# Nanobody variants against a gamma-butyrobetaine hydroxylase-like domain

The target was the gamma-butyrobetaine hydroxylase-like N-terminal domain-containing protein from Pseudomonadota.

Target sequence: MNTPSLTELRLERARRVLVCEFADGQSFELDCEYLRTHSPSAEVRGHGLSEPKLLTGKQQVNIEAIEPIGSYAVALRFDDGHDTGIYAWDFLYRLGRDMETNKRRYRERLAEAGLLEG

Starting nanobody, numbered sequentially along the chain: QVQLQESGGGLVQAGGSLRLSCAASGYISSDDVMGWYRQAPGKEREFVAAIVGRDIRIYADSVKGRFTISRDNAKNTVYLQMNSLKPEDTAVYYCAAEVTPYSRTYDYWGQGTQVTVSS

Predicted structure:
């Protein structure tokens, strides 16, 4: 039903991760590539119809800035110029919870498209 | 209209601590964002920490584990506890408030307080 409340966000640029802590005691380390390739932005997800756009070449992206958006979300500005993703707290929780599954699906899509990079 | 007043800056040796305060006059909702930014000479202003809504805390990479943001709603004041200070923390520290949701700009800024960390 409702996801646990967010309690803290920390950017760790040397590790290229966003650390997200929630009231249920969960702590997720969401790497920048994962955040970038799974951005909630319309540029990445379109308007509610399909899987996210299959983005490649994002292994080295990092977050330059975090901008709070009201009391509900943050905008993340990536160093590749992408800054239109607004990451609500419940979305961050789902990304953390489903990270293994989402990353597996992403690699499957890369392989299916002949785009898997080594 | 909101006015923000920082205090608590000063000179401190590396490894030391300071506590900055930002008192807000005027109306600030518990849903508003209050935060700290800093600017060293010749550098762009840099995000340090923010407190969002009641108790959500957001920290920049450079201050993780060393700084703690907190809020006293009864006093309409936000604090930045700065521990394990380093010379690279030397900057003017600005308090800021965002009262317009989704604007991506802070509506109000304080005058700043100087923090100088000597080695």

All structures and binding outcomes here were computed, and none was checked by experiment.

## E98Q

Glu98, in the binder's CDR3, only grazed target Pro68 and Gly70. Once E98Q was made, the binder was predicted to bind much more tightly, and this variant became the parent.

Gln98 hydrogen-bonded to the backbone of both residues. Its amide can donate hydrogen bonds to carbonyls, which a charged carboxylate cannot, and this probably outweighed some contacts lost at binder Ile58, Tyr59 and Asp61.

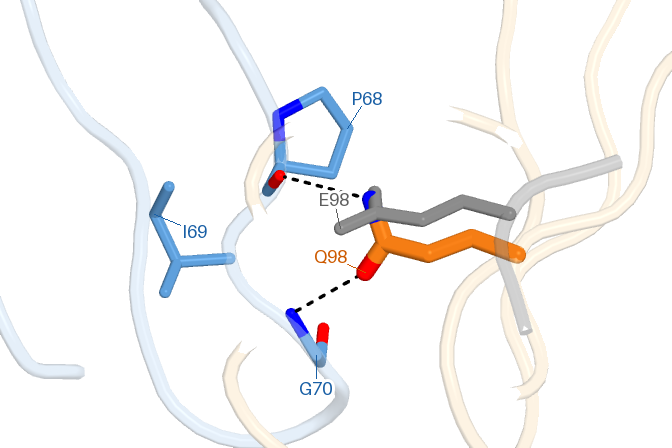
E98Q with the old side chain in gray, the new one in orange, and target Pro68, Ile69 and Gly70 in blue. The close-ups each come from a single predicted structure, whose polar contacts are dashed; the description keeps to bonds found in a majority of the models.

## I56L

Binder Ile56, in CDR2, rested against target Leu6 and Trp89. The predicted outcome for I56L was a loss of affinity, so the parent stayed.

Leu56 kept those partners and also reached target Thr7 and Glu8. The contacts did not explain the loss, though beta-branched isoleucine may have fitted the local backbone better.

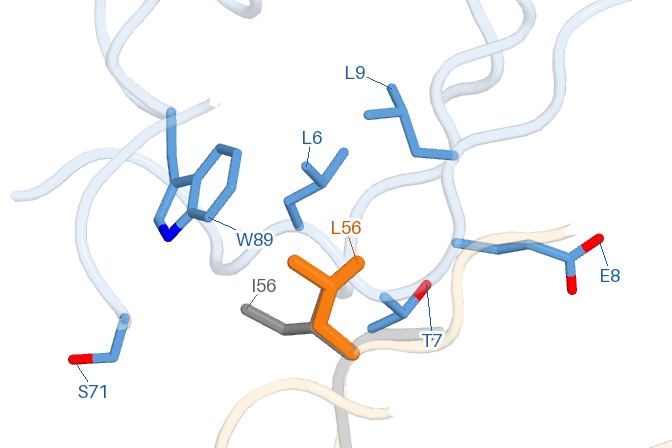
I56L among target Leu6, Thr7, Glu8 and Trp89.

## D55R+R57K

In CDR2, Asp55 brushed target Thr7, while Arg57 paired its backbone with target Thr7 and Leu9 and formed a salt bridge with Glu8. D55R+R57K left the modelled hold looser than the parent's and was dropped.

Arg55 still made little contact. Lys57 kept the backbone pairing but lost the salt bridge, suggesting that positive charge alone could not replace arginine's longer reach. Either edit could have contributed.

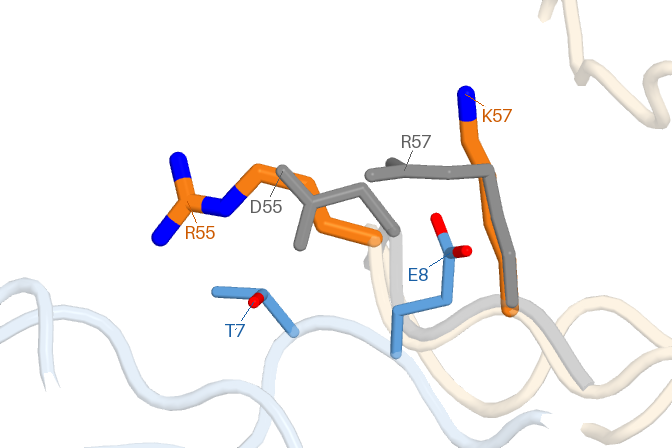
D55R+R57K beside target Thr7 and Glu8.

## V33P+Y59M

Val33 in CDR1 lay against target Pro68 and Gly70. Tyr59 in CDR2 touched target Glu8 and shared backbone hydrogen bonds with Leu9 and Leu11. For V33P+Y59M, the computed binding result was a gain over the parent, and both edits were carried forward.

Pro33 and Met59 kept the same partners. In the framework, Asp61 regained a backbone bond to target Leu11, although it left Arg13 and sat near the like-charged Glu12. Binder Lys64 reached target Arg10, and binder Tyr102 eased away from target Tyr72. A small change in seating may have helped, but this pair did not show which edit mattered.

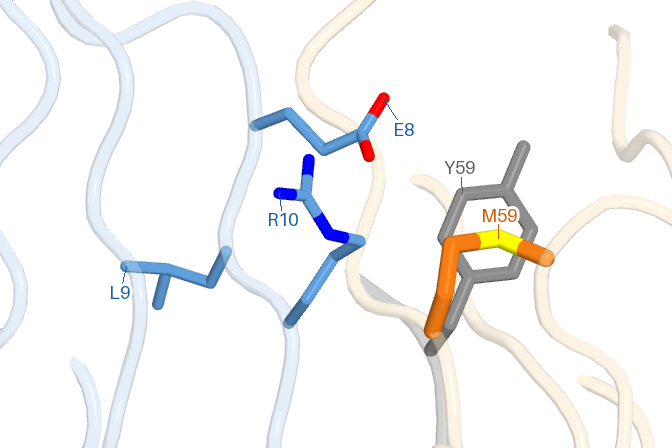
Y59M beside target Glu8, Leu9 and Arg10.

## D31F

Asp31 in CDR1 made marginal contact with target Ser71. With D31F, the complex was predicted to form less readily, and aspartate was retained.

Phe31 found no lasting partner. Binder Tyr102 returned to target Tyr72, but binder Gln98 lost its bond to target Pro68. The ring probably disturbed the neighboring loops while adding nothing itself.

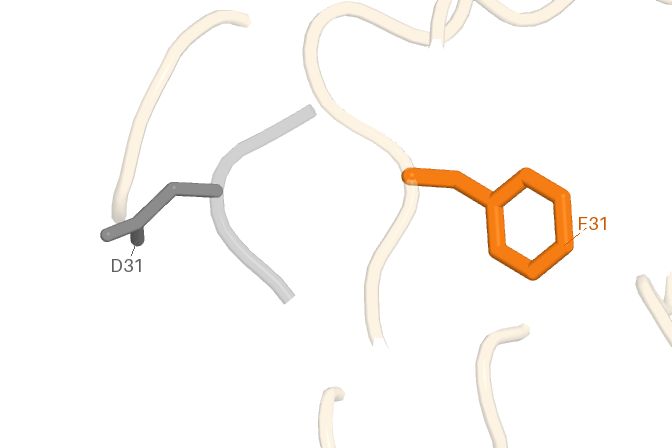
D31F, with the old binder laid onto the new pose and no target residue near enough to draw.

## R57V

Besides its backbone pairing, binder Arg57 both leaned on target Glu8 and formed a salt bridge with it. Judged against the parent, the R57V variant's predicted hold was looser, so arginine stayed.

Val57 preserved the backbone bonds to target Thr7 and Leu9 but lost Glu8. This single edit suggested that the long, cationic side chain added something beyond strand pairing.

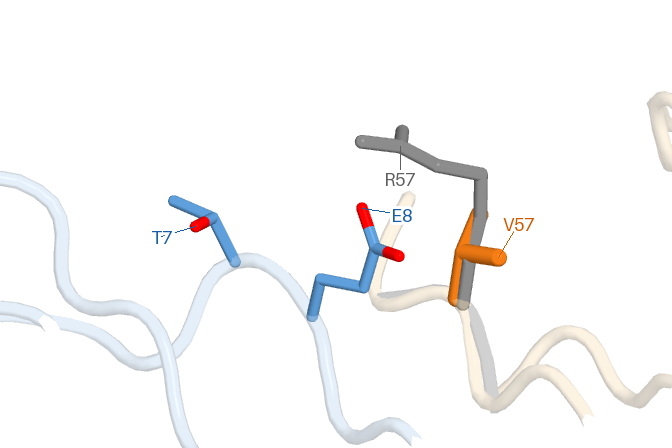
R57V next to target Thr7 and Glu8.

## R104Y

Arg104 in CDR3 formed a salt bridge with target Glu67, lay against Ile69 and hydrogen-bonded to the Asp83 backbone. With R104Y in place, the binder was expected to bind more loosely, and the edit was discarded.

Tyr104 kept only the Ile69 contact. The ring could supply nonpolar surface, but apparently could not make up for the guanidinium's charge and hydrogen bonding.

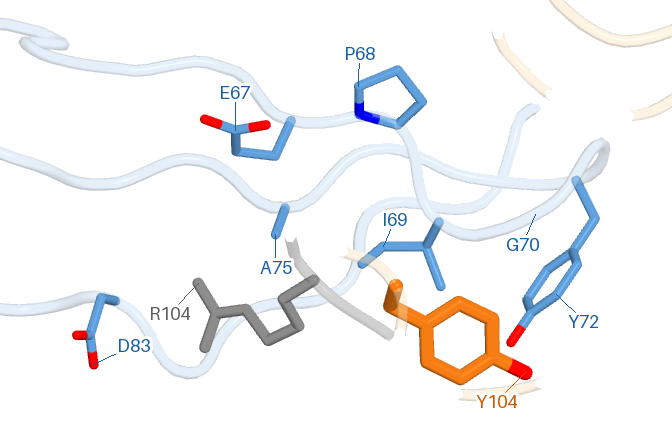
R104Y among target residues including Glu67, Ile69 and Asp83.

## R57K+M59Y

Binder Arg57 and Met59 both touched target Glu8 while their backbones paired with its strand. The prediction for R57K+M59Y was a loss of affinity, leaving the parent unchanged.

Tyr59 reproduced methionine's contacts, whereas Lys57 kept the backbone bonds and again let go of Glu8. The missing salt bridge was a plausible cause, although a cost from tyrosine could not be excluded.

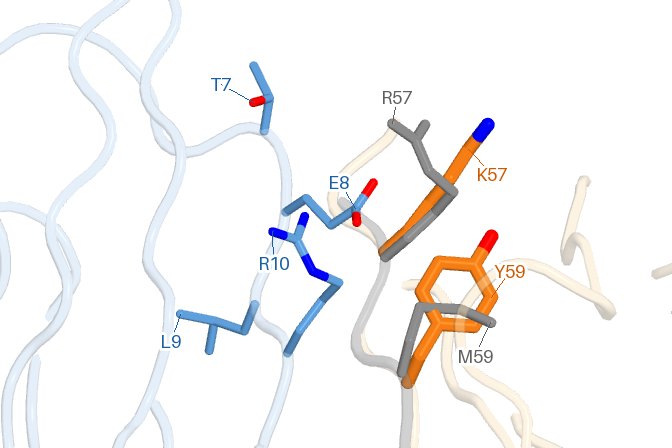
R57K+M59Y along target Thr7, Glu8, Leu9 and Arg10.

## I56F+S103I

Binder Ile56 contacted target Leu6 and Trp89, and Ser103 in CDR3 skimmed target Pro68 and Ile69. I56F+S103I left the predicted hold far looser than the parent's, and neither edit was kept.

Phe56 spread onto target Thr7, Glu8, Leu9 and Val74 as well, while Ile103 had no stable contact. Binder Met59 and Asp61 lost their backbone bonds to target Leu11, and binder Pro33 lost target Gly70. The bulky ring may have levered the strands apart, though its effect was not isolated.

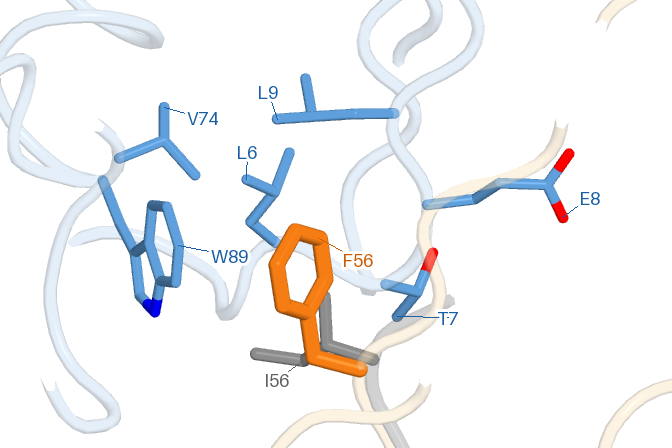
I56F among target residues including Leu6, Leu9, Val74 and Trp89.

## P33Q+R104K

Binder Pro33 sat against target Pro68 and Gly70, while binder Arg104 engaged target Glu67, Ile69 and Asp83. For P33Q+R104K, computed binding showed a large loss relative to the parent, which was retained.

The variant could not be placed reliably on the target, so its contacts were unknown. Losing a compact nonpolar residue together with arginine's reach may have undermined the grip on this region.

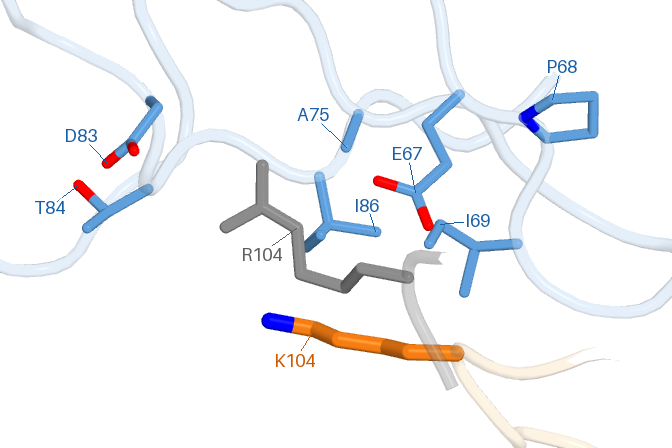
R104K with nearby target residues including Glu67, Ile69, Asp83 and Ile86.

## T100D+Y102W

In CDR3, Thr100 had no persistent target contact, and Tyr102 only brushed target Tyr72. Upon T100D+Y102W, the complex was predicted to form more readily, and this variant became the parent.

Neither Asp100 nor Trp102 touched the target consistently, so direct contacts did not explain the gain. An effect on loop shape was possible, with no way to credit either edit alone.

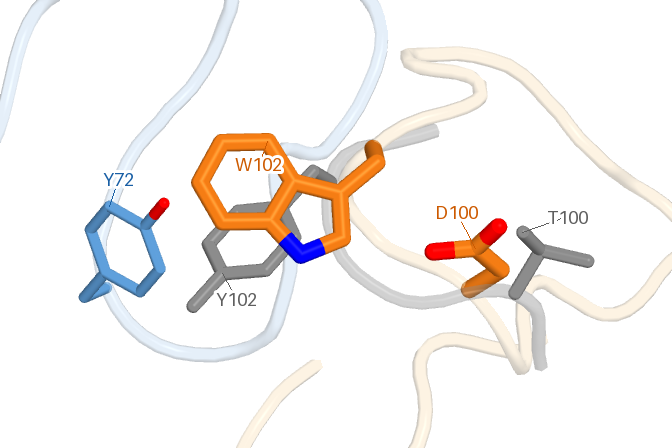
T100D+Y102W shown with target Tyr72.

## M59V+Q98S

Binder Met59 touched target Glu8 and paired with Leu9 and Leu11, while binder Gln98 bonded to the backbone of target Pro68 and Gly70. Against the parent, the modelled hold of M59V+Q98S was much looser, and the pair was dropped.

Val59 lost the Leu11 bond, and Ser98 made no sustained contact, probably because it was too short. Weakening separate parts of the interface at once could account for the size of the loss.

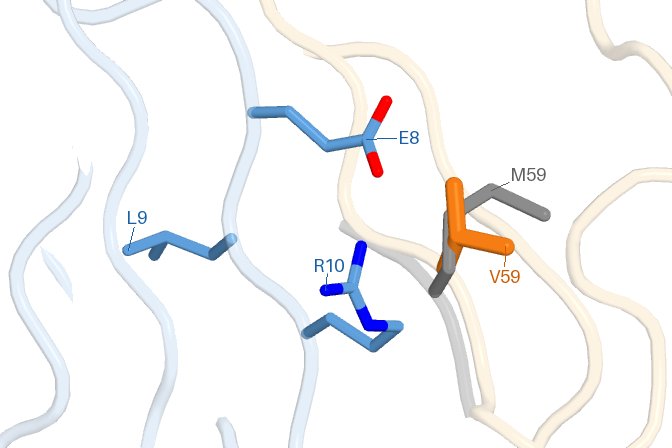
M59V beside target Glu8, Leu9 and Arg10.

## R57M+I58P

Binder Arg57 engaged target Thr7, Glu8 and Leu9, and its CDR2 neighbor Ile58 nestled against target Leu9 and Ile66. Once R57M+I58P was introduced, the binder was predicted to bind far more loosely, so the parent stood.

No dependable binding arrangement emerged. Methionine cannot form a salt bridge, and proline tends to distort a beta strand, so both were plausible causes.

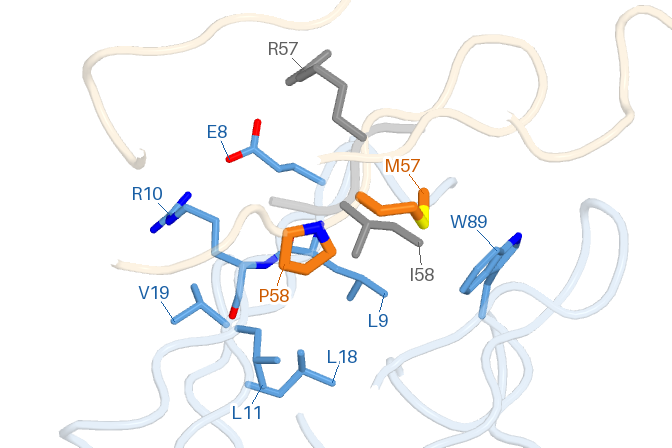
R57M+I58P laid onto the parent's pose, with target residues including Glu8, Leu9, Leu11 and Trp89.

## G53A+I56R

In CDR2, Gly53 lightly touched target Ser71, and Ile56 rested on target Leu6 and Trp89. The predicted outcome for G53A+I56R was a large loss of affinity, and it was set aside.

Ala53's backbone bonded to Ser71, while Arg56 kept isoleucine's partners and bonded to the Leu6 backbone. Binder Tyr37, Ile58 and Met59 also gained contacts. These additions did not explain the result, but placing a charge against a hydrophobic patch may have cost more than they returned.

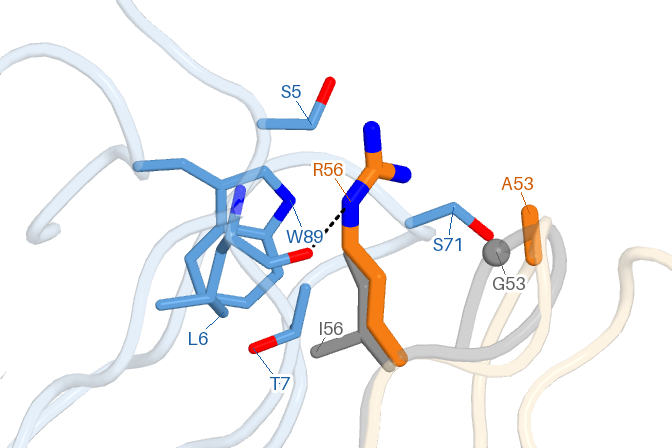
G53A+I56R near target Leu6, Thr7, Ser71 and Trp89.

## M59Y

Binder Met59 lay across target Glu8, with backbone bonds to Leu9 and Leu11. M59Y alone left the computed hold looser than the parent's, so methionine remained.

Tyr59 kept those contacts and added target Arg10, and binder Lys64 touched target Glu12. This isolated a preference for methionine that the contacts did not explain. Its flexibility may have let the paired strands settle more comfortably.

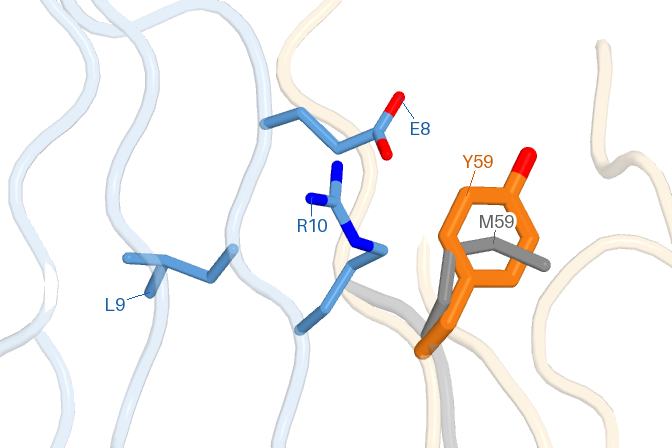
M59Y beside target Glu8, Leu9 and Arg10.

## I56K+R57L

Binder Ile56 met target Leu6 and Trp89, and binder Arg57 supplied the salt bridge to target Glu8. Predicted binding for I56K+R57L fell far below that of the parent, which was kept.

Lys56 touched the same hydrophobic residues. Leu57 retained the backbone bonds and touched Glu8 without a salt bridge. Both were likely mismatches, with charge facing nonpolar surface and a hydrocarbon facing an acid.

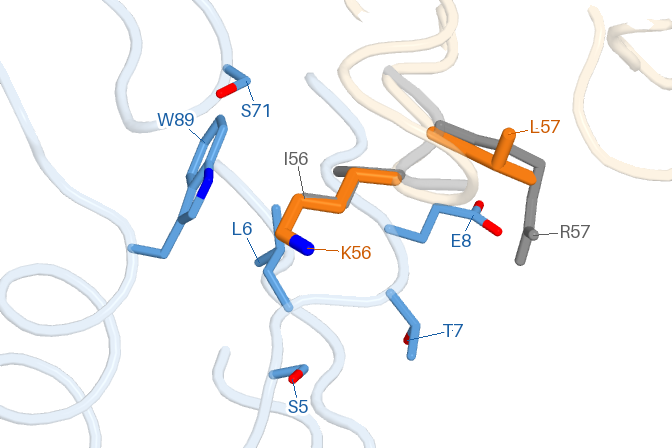
I56K+R57L among target Leu6, Thr7, Glu8 and Trp89.

## M59Y+Q98E

Binder Met59 ran along target Glu8, Leu9 and Leu11, and binder Gln98 bonded to the backbone of target Pro68 and Gly70. Upon M59Y+Q98E, the complex was expected to form much less readily, and neither reversion was carried forward.

Tyr59 kept methionine's contacts, but Glu98 merely grazed Gly70. New contacts from binder Tyr37, Asp61 and Lys64 did not compensate. Given the earlier single edits, both probably hurt, with loss of the amide likely costing more.

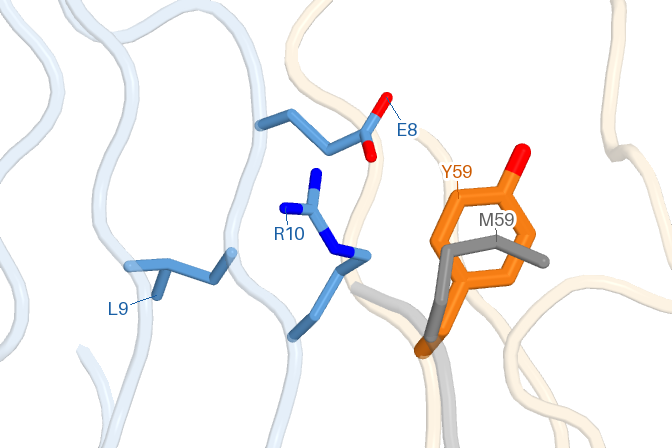
M59Y with target Glu8, Leu9 and Arg10.

## The best design and what the predictions favor

The best design was the T100D+Y102W variant, which carried V33P+Y59M+E98Q+T100D+Y102W in all. It had a confidently modelled interface and was predicted to bind far better than the start.

Final sequence: QVQLQESGGGLVQAGGSLRLSCAASGYISSDDPMGWYRQAPGKEREFVAAIVGRDIRIMADSVKGRFTISRDNAKNTVYLQMNSLKPEDTAVYYCAAQVDPWSRTYDYWGQGTQVTVSS

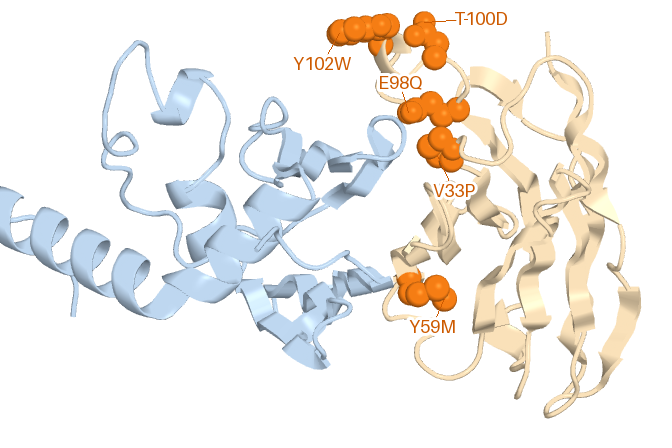
The final complex, with the target pale blue, the binder pale orange and side chains that differ from the start as orange spheres.

The predictions favor a binder that pairs CDR2 and framework Asp61 with the target strand from Thr7 to Leu11. Along that stretch, they favor binder Ile56 against target Leu6 and Trp89, binder Arg57 opposite target Glu8, and methionine over tyrosine at binder position 59. Nonpolar binder Ile58 covered target Leu9 and Ile66, and framework Lys64 added a salt bridge to target Glu12.

At target Pro68 and Gly70, they favor an amide donor at binder position 98, the clearest single gain, beside a compact nonpolar residue at 33. Arginine was preferred at binder position 104, although in the final model it rested on target Ile69 and Ile86 while binder Thr105 bonded to target Glu67, so its earlier salt bridge may not be essential. Binder Asp100 and Trp102 were supported only as a pair.

The predictions argue against acid at binder position 98, losing arginine at 57 or 104, and phenylalanine at 31. From paired edits, they also caution against charge or bulk at 56, proline at 58 and a short side chain at 98. Several variants added contacts and still ranked lower, so the predictions favor intact backbone pairing and matched chemistry over simply touching more of the target.